Changing a nanobody against an FeS cluster biogenesis protein

The target was an FeS cluster biogenesis domain-containing protein from the TACK group: MSNTQTTKLVTITPKAAEKVKAFMAEETEKPEFLRVYVQGGGCSGLSYGMGFEKASEEDDLVIEENGVKMVIDSYSVDYLKGANIDYIESLMGAGFKINNPNVTKSCSCGSSFSTS

The starting binder was a nanobody (VHH): QVQLAESGGGLVQAGGSLRLSCAASGRISSFPTMGWFRQAPGKERDFVAGIIIIAGNTYYADSVKGRFTITRDNYKNTLYLQMDSLKPEDTAVYYCKGFEVYDSPFGVRTVWGQGTLVTVSS

Structure prediction before any mutation:
């Protein structure tokens, strides 16, 4: 298995990874990377987001899990450490959810993936 | 696609100040974060400063803390870098960078400006 302390790194569940790969395959540009980022918004003043990108940058941290290459701005790692990406399906809807118990308690605003 | 264009570079004496601008062709609020990077001749491109556009949180490389200040103006769609107490070691081409969240719930792309040269003479 990996040699990392997984509770400190960005992680993605197998279900979410399958959905990411499926969405990437539908994109015309054929992106290869999942950008995971911090942005303004949410009830705690910050929130997480993700998006597809074609290439990584030299200054990115690259993490691969469950067949998904995640890229993170190396200078925002402290905000992102411990984030977990999941895919939730319920009667209320389906979507990605990003949780992080380690940085700032964020409330669930009913948004699964989006910024606000 | 939003384009980024830097300006404000030039020649300045050590101890002096410059203010760089990075004008966006569209809304910078579509960028979760933006930042400044620099590349001296023969060196790798180094991080200088970054900002979370909506929230305003900033972060800096150790080499520039206390001397440089990153700000943005969401109405003018412009990112700034105020550089004070300049040293010859700050001589480099300075680049503005951001990743744009565009038209798809999942579309992100990295955008770089063309660079502006800052020369600090002793």
């Amino acid at each position: 298995m990996s040699n990392t302390q997984t509770t400190k790194l960005v992680t993605i569940t197998p279900k979410a990874a399958e959905k990411v790969k499926a969405f990437m395959a539908e994109e015309t540009e054929k992106p290869e990377f999942l950008r995971v980022y911090v942005q303004g918004g949410g009830c705690s003043g910050l929130s997480y987001g993700m998006g597809f990108e074609k290439a990584s940058e030299e200054d990115d941290l690259v993490i691969e899990e469950n067949g998904v290459k995640m890229v993170i701005d190396s200078y925002s790692v402290d905000y992102l450490k411990g984030a977990n990406i999941d895919y939730i399906e319920s009667l209320m809807g389906a979507g990605f959810k990003i949780n992080n118990p380690n940085v700032t308690k964020s409330c669930s605003c009913g948004s699964s993936f989006s910024t606000s | 696609q939003v384009q980024l264009a830097e300006s404000g570079g030039g020649l300045v004496q050590a101890g002096g100040s410059l203010r760089l601008s990075c004008a966006a062709s569209g809304r910078i609020s579509s960028f979760p974060t933006m930042g400044w990077f620099r590349q001296a001749p023969g060196k790798e491109r180094d991080f200088v400063a970054g900002i979370i556009i909506i929230a305003g949180n900033t972060y800096y490389a150790d080499s520039v803390k206390g001397r440089f200040t990153i700000t943005r103006d969401n109405y003018k769609n412009t990112l700034y870098l105020q550089m004070d107490s300049l040293k010859p070691e700050d001589t480099a081409v300075y680049y503005c960078k951001g990743f744009e969240v565009y038209d798809s719930p999942f579309g992100v792309r990295t955008v770089w400006g063309q660079g502006t040269l800052v020369t600090v003479s002793s």

The site covered target strands carrying R35, Y37, V38, Q39, L46, F52, E53 and D73, an acidic loop from E57 to D59, and the helical residues F23, Y75 and Y79. The nanobody met it with all three CDRs and part of its framework. Numbering is sequential along each chain and follows no antibody scheme. All structures and outcomes here were predicted by computation, and none was measured.

1. F99H, in CDR3, was predicted to bind better than the starting design. Phenylalanine had rested against target R35 and Y37. Histidine left Y37, stayed against R35 and hydrogen-bonded to target D73, while binder I52 gained contact with target V38. A compact polar ring probably suited these charged neighbours. This variant became the running best.

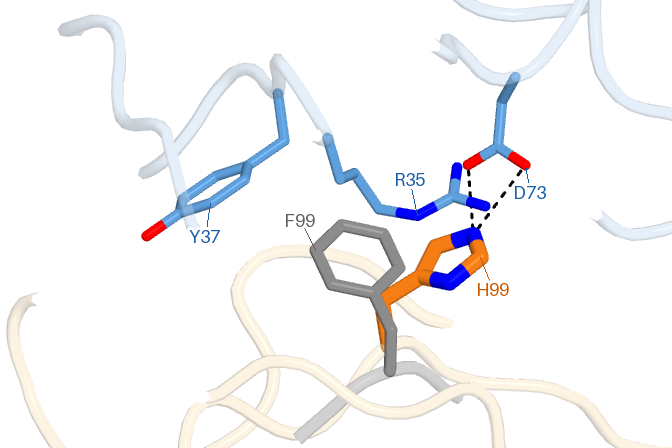
F99H beside target R35, Y37 and D73, with the old side chain gray, the new one orange and target residues blue. Throughout, dashed lines are the polar contacts of just the one model drawn; some don't hold up in repeat predictions, and the text doesn't count them.

2. Y102V, in CDR3, ranked worse than the running best and was dropped. Tyrosine had only grazed target E29, and valine made no lasting contact. So small a difference did not explain the result.

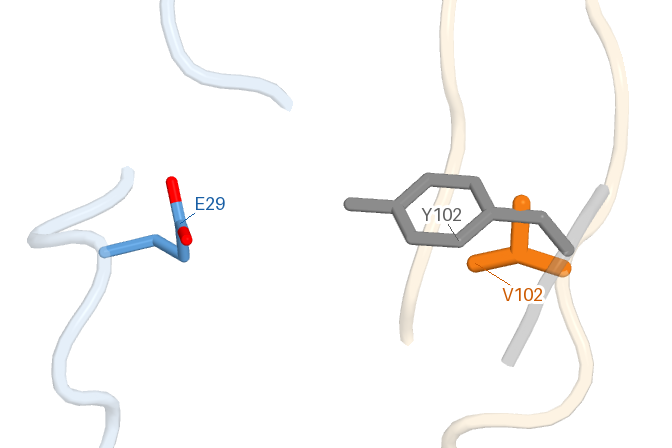
Y102V with target E29.

3. F106Q, in CDR3, ranked about the same and was not adopted. The ring's packing against target F23 and F52 disappeared, but the backbone hydrogen bond to F52 survived. The main chain may have mattered more here than the ring.

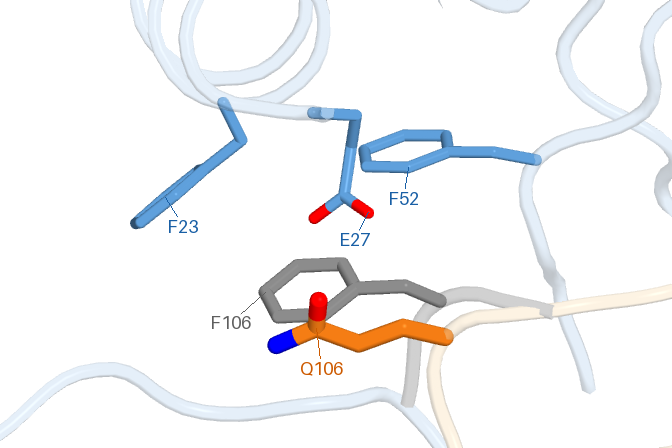
F106Q with target F23, E27 and F52.

4. H99Y was expected to give a weaker binder, so histidine stayed. Tyrosine kept the contacts with target R35 and D73 and even added a hydrogen bond to R35, but binder I52 lost touch with target Y79. The larger ring may have shifted the overall fit.

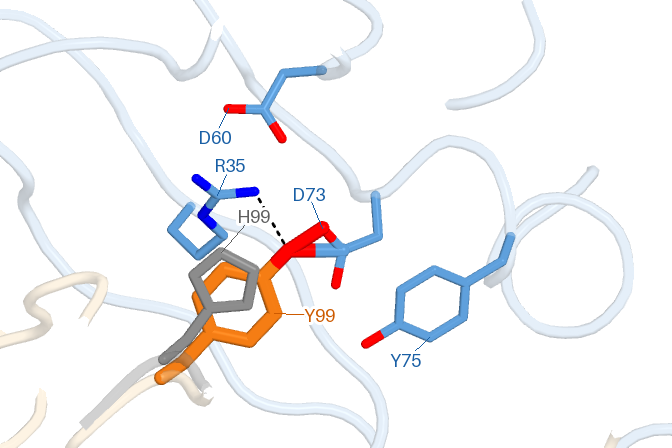
H99Y with target R35, D60, D73 and Y75.

5. H99K/Y102V ranked far worse and was discarded. The variant could not be placed reliably on the target, so its contacts were unknown. Since Y102V alone had cost less, replacing histidine probably added to the damage, perhaps by bringing a positive charge near target R35.

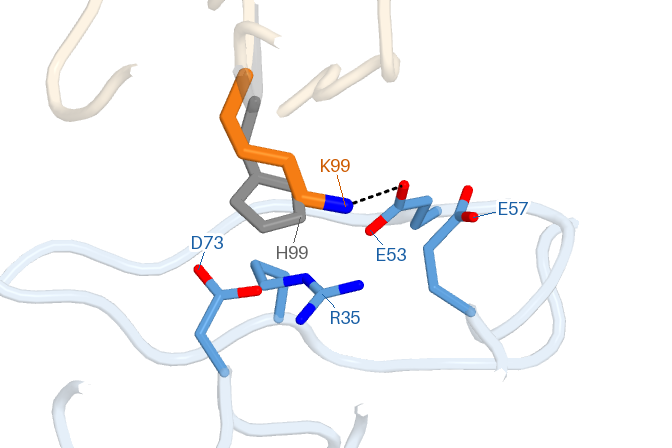
H99K with target R35, E53, E57 and D73.

6. T33I/A55D, in CDR1 and CDR2, was predicted to bind worse and was set aside. Isoleucine traded faint contacts with target V38 and D73 for packing on Y75, while aspartate, like alanine, only brushed the target around G40. Binder I52 lost its packing on target V38, L46 and Y79. That loss may explain the decline, but neither change was tested alone.

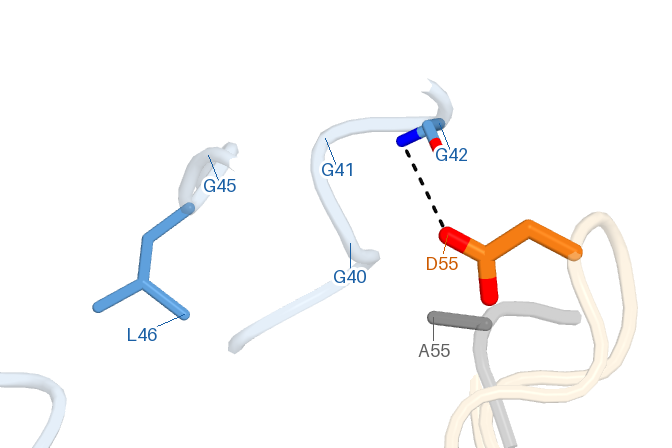
A55D with target G40, G41, G42, G45 and L46.

7. F106S/T110D, both in CDR3, ranked far worse and was rejected. No dependable model of the complex emerged. Binder F106 had lain against target F23 and F52, and binder T110 had hydrogen-bonded to target E53 and touched E57. Those glutamates could have repelled aspartate, although its effect was not separated from the serine's.

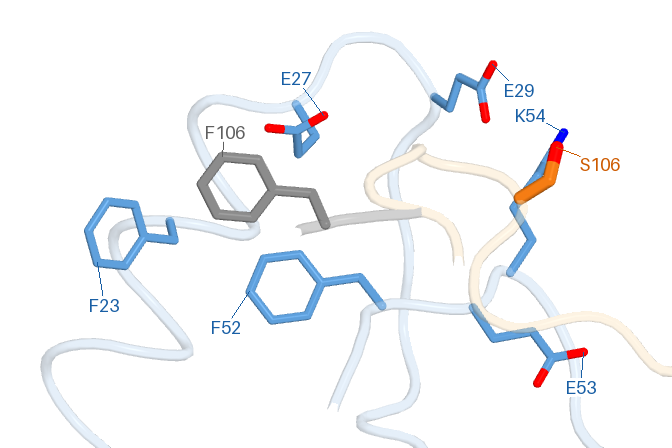
F106S, overlaid on the earlier design's pose, with target F23, E27, F52 and E53.

8. V108I, in CDR3, was expected to make a stronger binder. Isoleucine kept valine's packing on target R35 and G51 and also reached Y37 and E53, though the backbone hydrogen bond to target F52 was no longer seen. Binder F106 gained contact with target M50. The extra carbon apparently filled space over the strands, and V108I joined F99H in the running best.

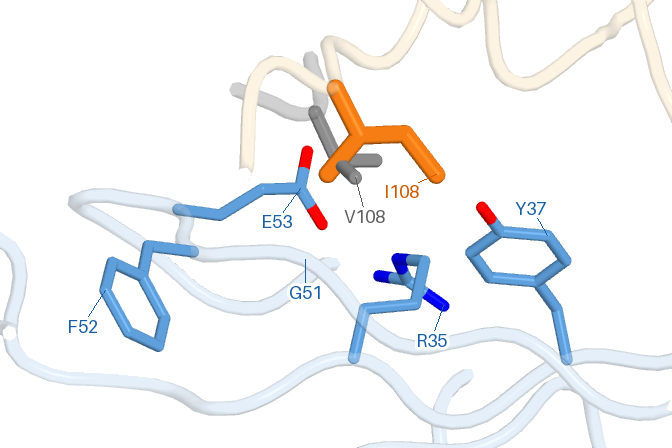
V108I with target R35, Y37, G51, F52 and E53.

9. I52Y, in CDR2, was predicted to bind far worse and was dropped. Isoleucine had touched target V38, Q39, L46 and Y79, whereas tyrosine kept only V38 and L46. In the binder's CDR3, I108 gained the backbone bond to target F52, and F106 lost target M50. The bulky ring probably fitted poorly and altered how the nanobody sat.

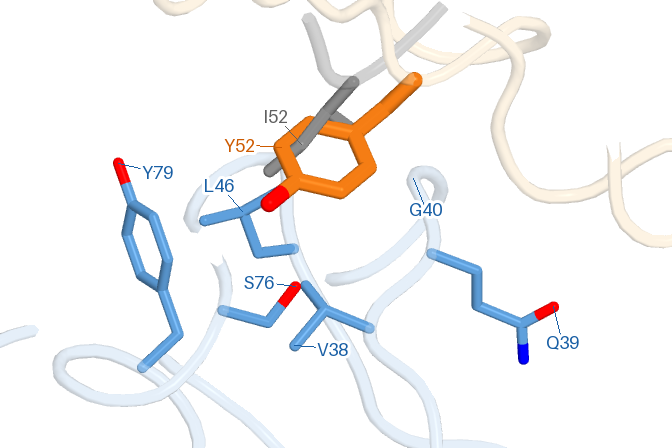
I52Y with target V38, Q39, L46 and Y79.

10. H99E/F106Y ranked far worse and was not kept. Its binding arrangement was too uncertain to interpret. Glutamate would have brought negative charge to histidine's partner, target D73, and tyrosine a hydroxyl to the nonpolar patch of target F23, M50, F52 and F96. Either could have contributed.

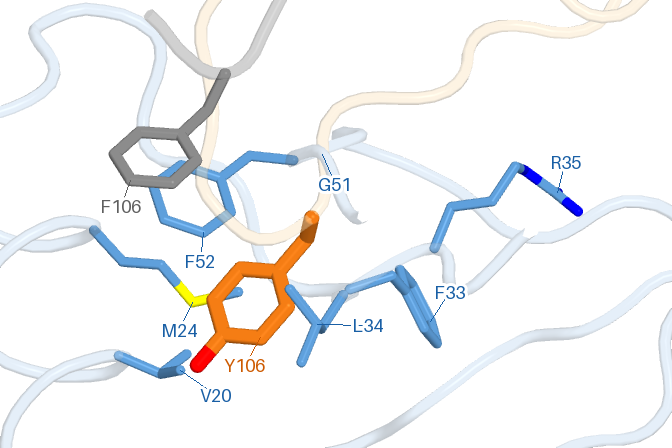
F106Y, overlaid on the earlier design's pose, with target V20, M24, F33 and F52.

11. V101P/S104A, both in CDR3, ranked better and was carried into the running best. Valine had touched target Y37, but proline had no persistent partner, nor did either residue at binder position 104. Binder I108 gained the backbone bond to target F52 and lost contact with E53, while binder P32 lost target Q39. These contacts did not clearly explain the gain. The pair may have favored a useful loop shape, but neither change could be credited separately.

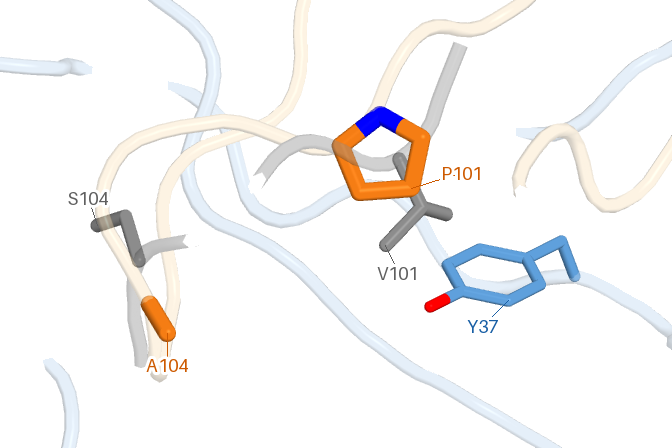
V101P/S104A with target Y37.

12. With T110K, the nanobody was expected to be a far weaker binder, and threonine was retained. Lysine replaced the hydrogen bonds to target E53 with a salt bridge and bonded to the backbone of target A55, but its charge lay close to target R35. Despite other gains at target E53 and E57, binder H99 lost target D73 and binder I108 lost target R35. Repulsion and disturbed neighbours seemingly outweighed the new attractions.

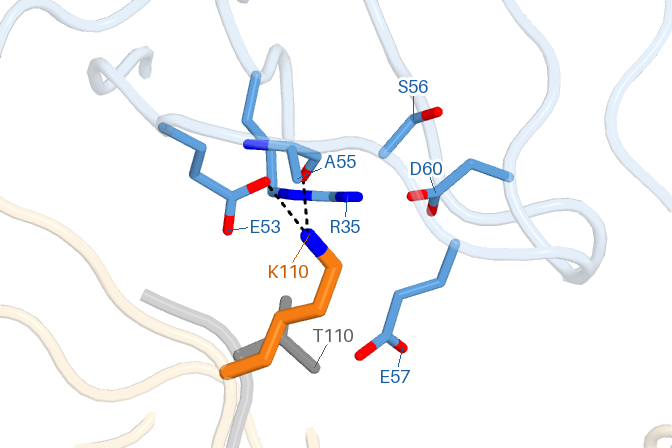
T110K with target R35, E53, A55 and E57.

13. H99Y, tried again on the updated running best, ranked far worse and was rejected. This time no trustworthy placement was found. The changes adopted in between may have left less tolerance for a large ring beside target R35 and D73.

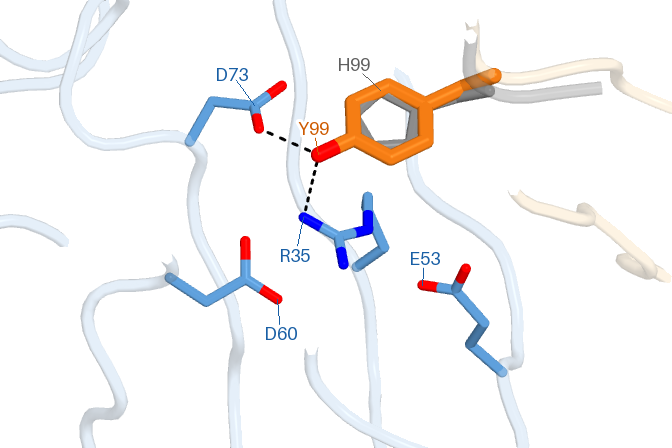
H99Y with target R35, E53, D60 and D73.

14. Y59H, in CDR2, was predicted to bind worse and was left behind. Tyrosine had spanned Y75, S76 and Y79 on the target helix, while histidine reached only Y75. Binder P32 regained target Q39, but the smaller, more polar ring probably covered too little of the helix.

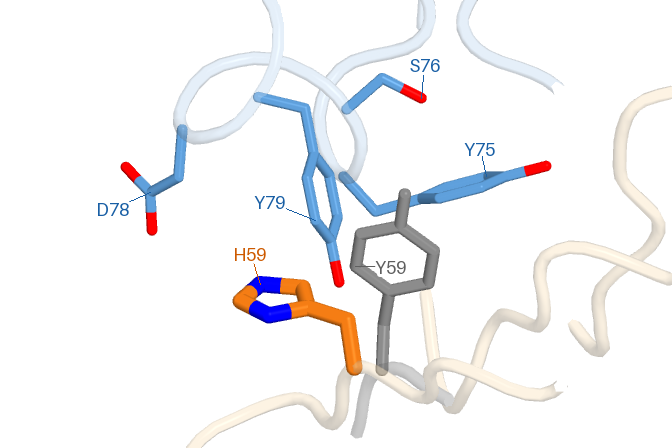
Y59H with target Y75, S76, D78 and Y79.

15. I52R ranked far worse, so isoleucine remained. The variant had no reliable bound arrangement. A long, charged side chain was presumably a poor substitute for compact packing against target V38, Q39 and L46.

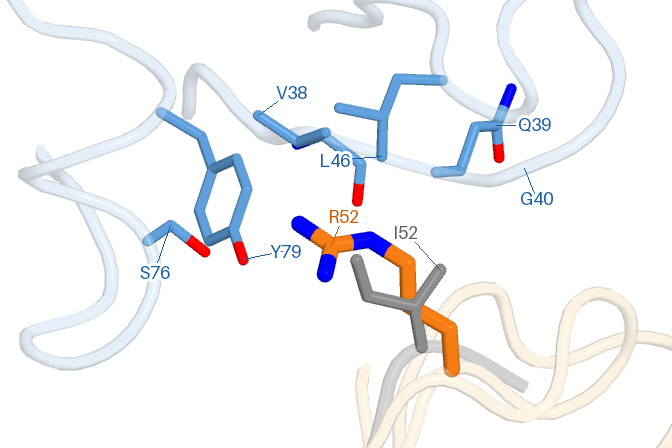
I52R with target V38, Q39, L46 and Y79.

16. A far weaker binder was expected from H99R/F106L, which was discarded. Its contacts could not be assigned with confidence. Repulsion between arginine and target R35 was plausible, especially as binder position 106 had earlier tolerated losing its ring, but leucine's share remained unknown.

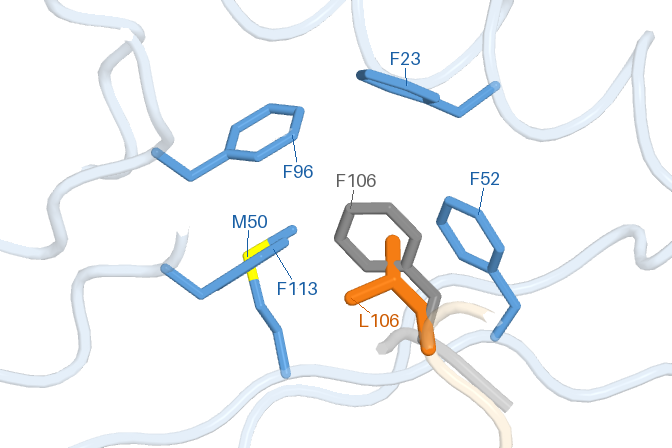
F106L with target F23, M50, F52, F96 and F113.

17. I108V, a return to the starting residue, was predicted to bind far worse, and isoleucine stayed. Valine kept target G51 and the backbone bond to F52 and picked up E53, but lost R35 and Y37. This supported the inference that isoleucine's reach mattered, perhaps more so in the altered CDR3.

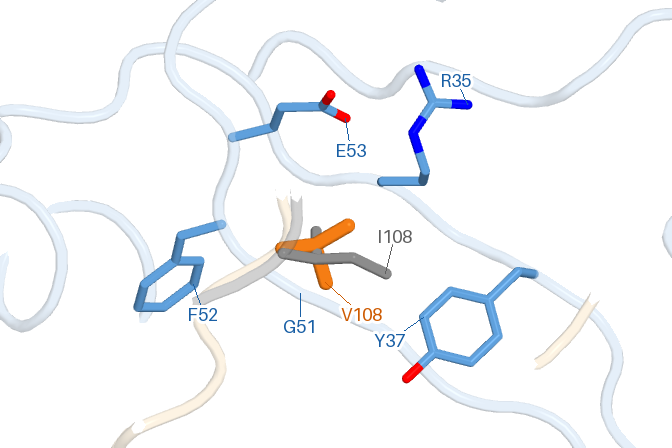
I108V with target R35, Y37, G51, F52 and E53.

18. I52L/Y59F ranked about level with the running best and was not adopted. Leucine touched only target V38, phenylalanine kept target Y75 and Y79 but not S76, and binder F106 lost target F96. Preserving size and chemical character apparently sufficed, at least in this combination.

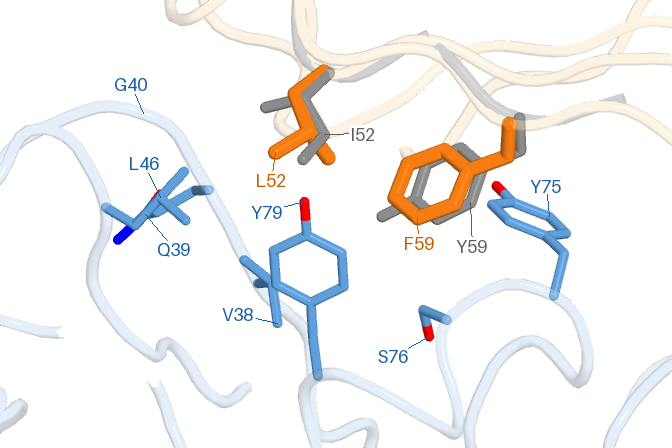
I52L/Y59F with target V38, Q39, L46, Y75, S76 and Y79.

The overall best was variant 11, carrying F99H/V101P/S104A/V108I. It ranked far better than the start, and its interface was predicted with confidence.

Its sequence was: QVQLAESGGGLVQAGGSLRLSCAASGRISSFPTMGWFRQAPGKERDFVAGIIIIAGNTYYADSVKGRFTITRDNYKNTLYLQMDSLKPEDTAVYYCKGHEPYDAPFGIRTVWGQGTLVTVSS

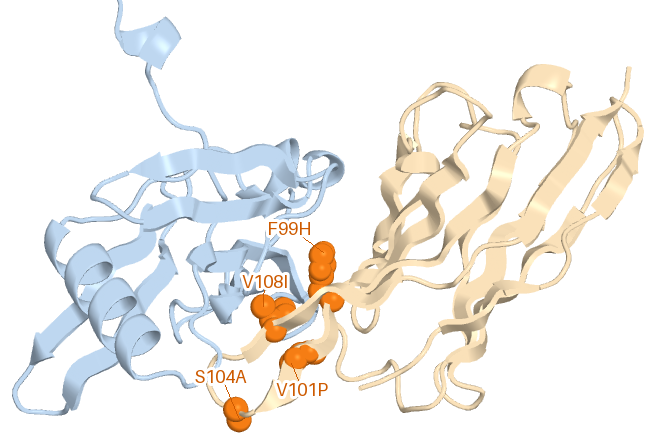
The whole final complex, with the target pale blue, the binder pale orange and the side chains of F99H/V101P/S104A/V108I as orange spheres.

For this target, the predictions favored a binder with histidine at 99 beside target R35 and D73, isoleucine at 108 across target R35, Y37 and G51, and a small neutral hydrogen-bonding residue, threonine, at 110 beside target E53. The backbones of binder residues 106 and 108 paired with target F52, and the ring at 106 appeared replaceable by glutamine. Binder P101 and A104 were favored together, possibly for loop shape. In CDR2, the preference was for an aliphatic residue at 52 against target V38 and a six-membered aromatic ring at 59 against target Y75 and Y79. Binder F37, F47, N57, K97 and W112 also contacted that helix or the acidic loop but were never varied.

The predictions argued against tyrosine at binder positions 52 and 99, and against valine at 102 or 108 and histidine at 59. Every variant that placed a charged residue at 52, 99 or 110 ranked far worse, although several carried a second change. With target R35 lying among acidic residues, well-fitted neutral side chains appeared safer there than added charge of either sign.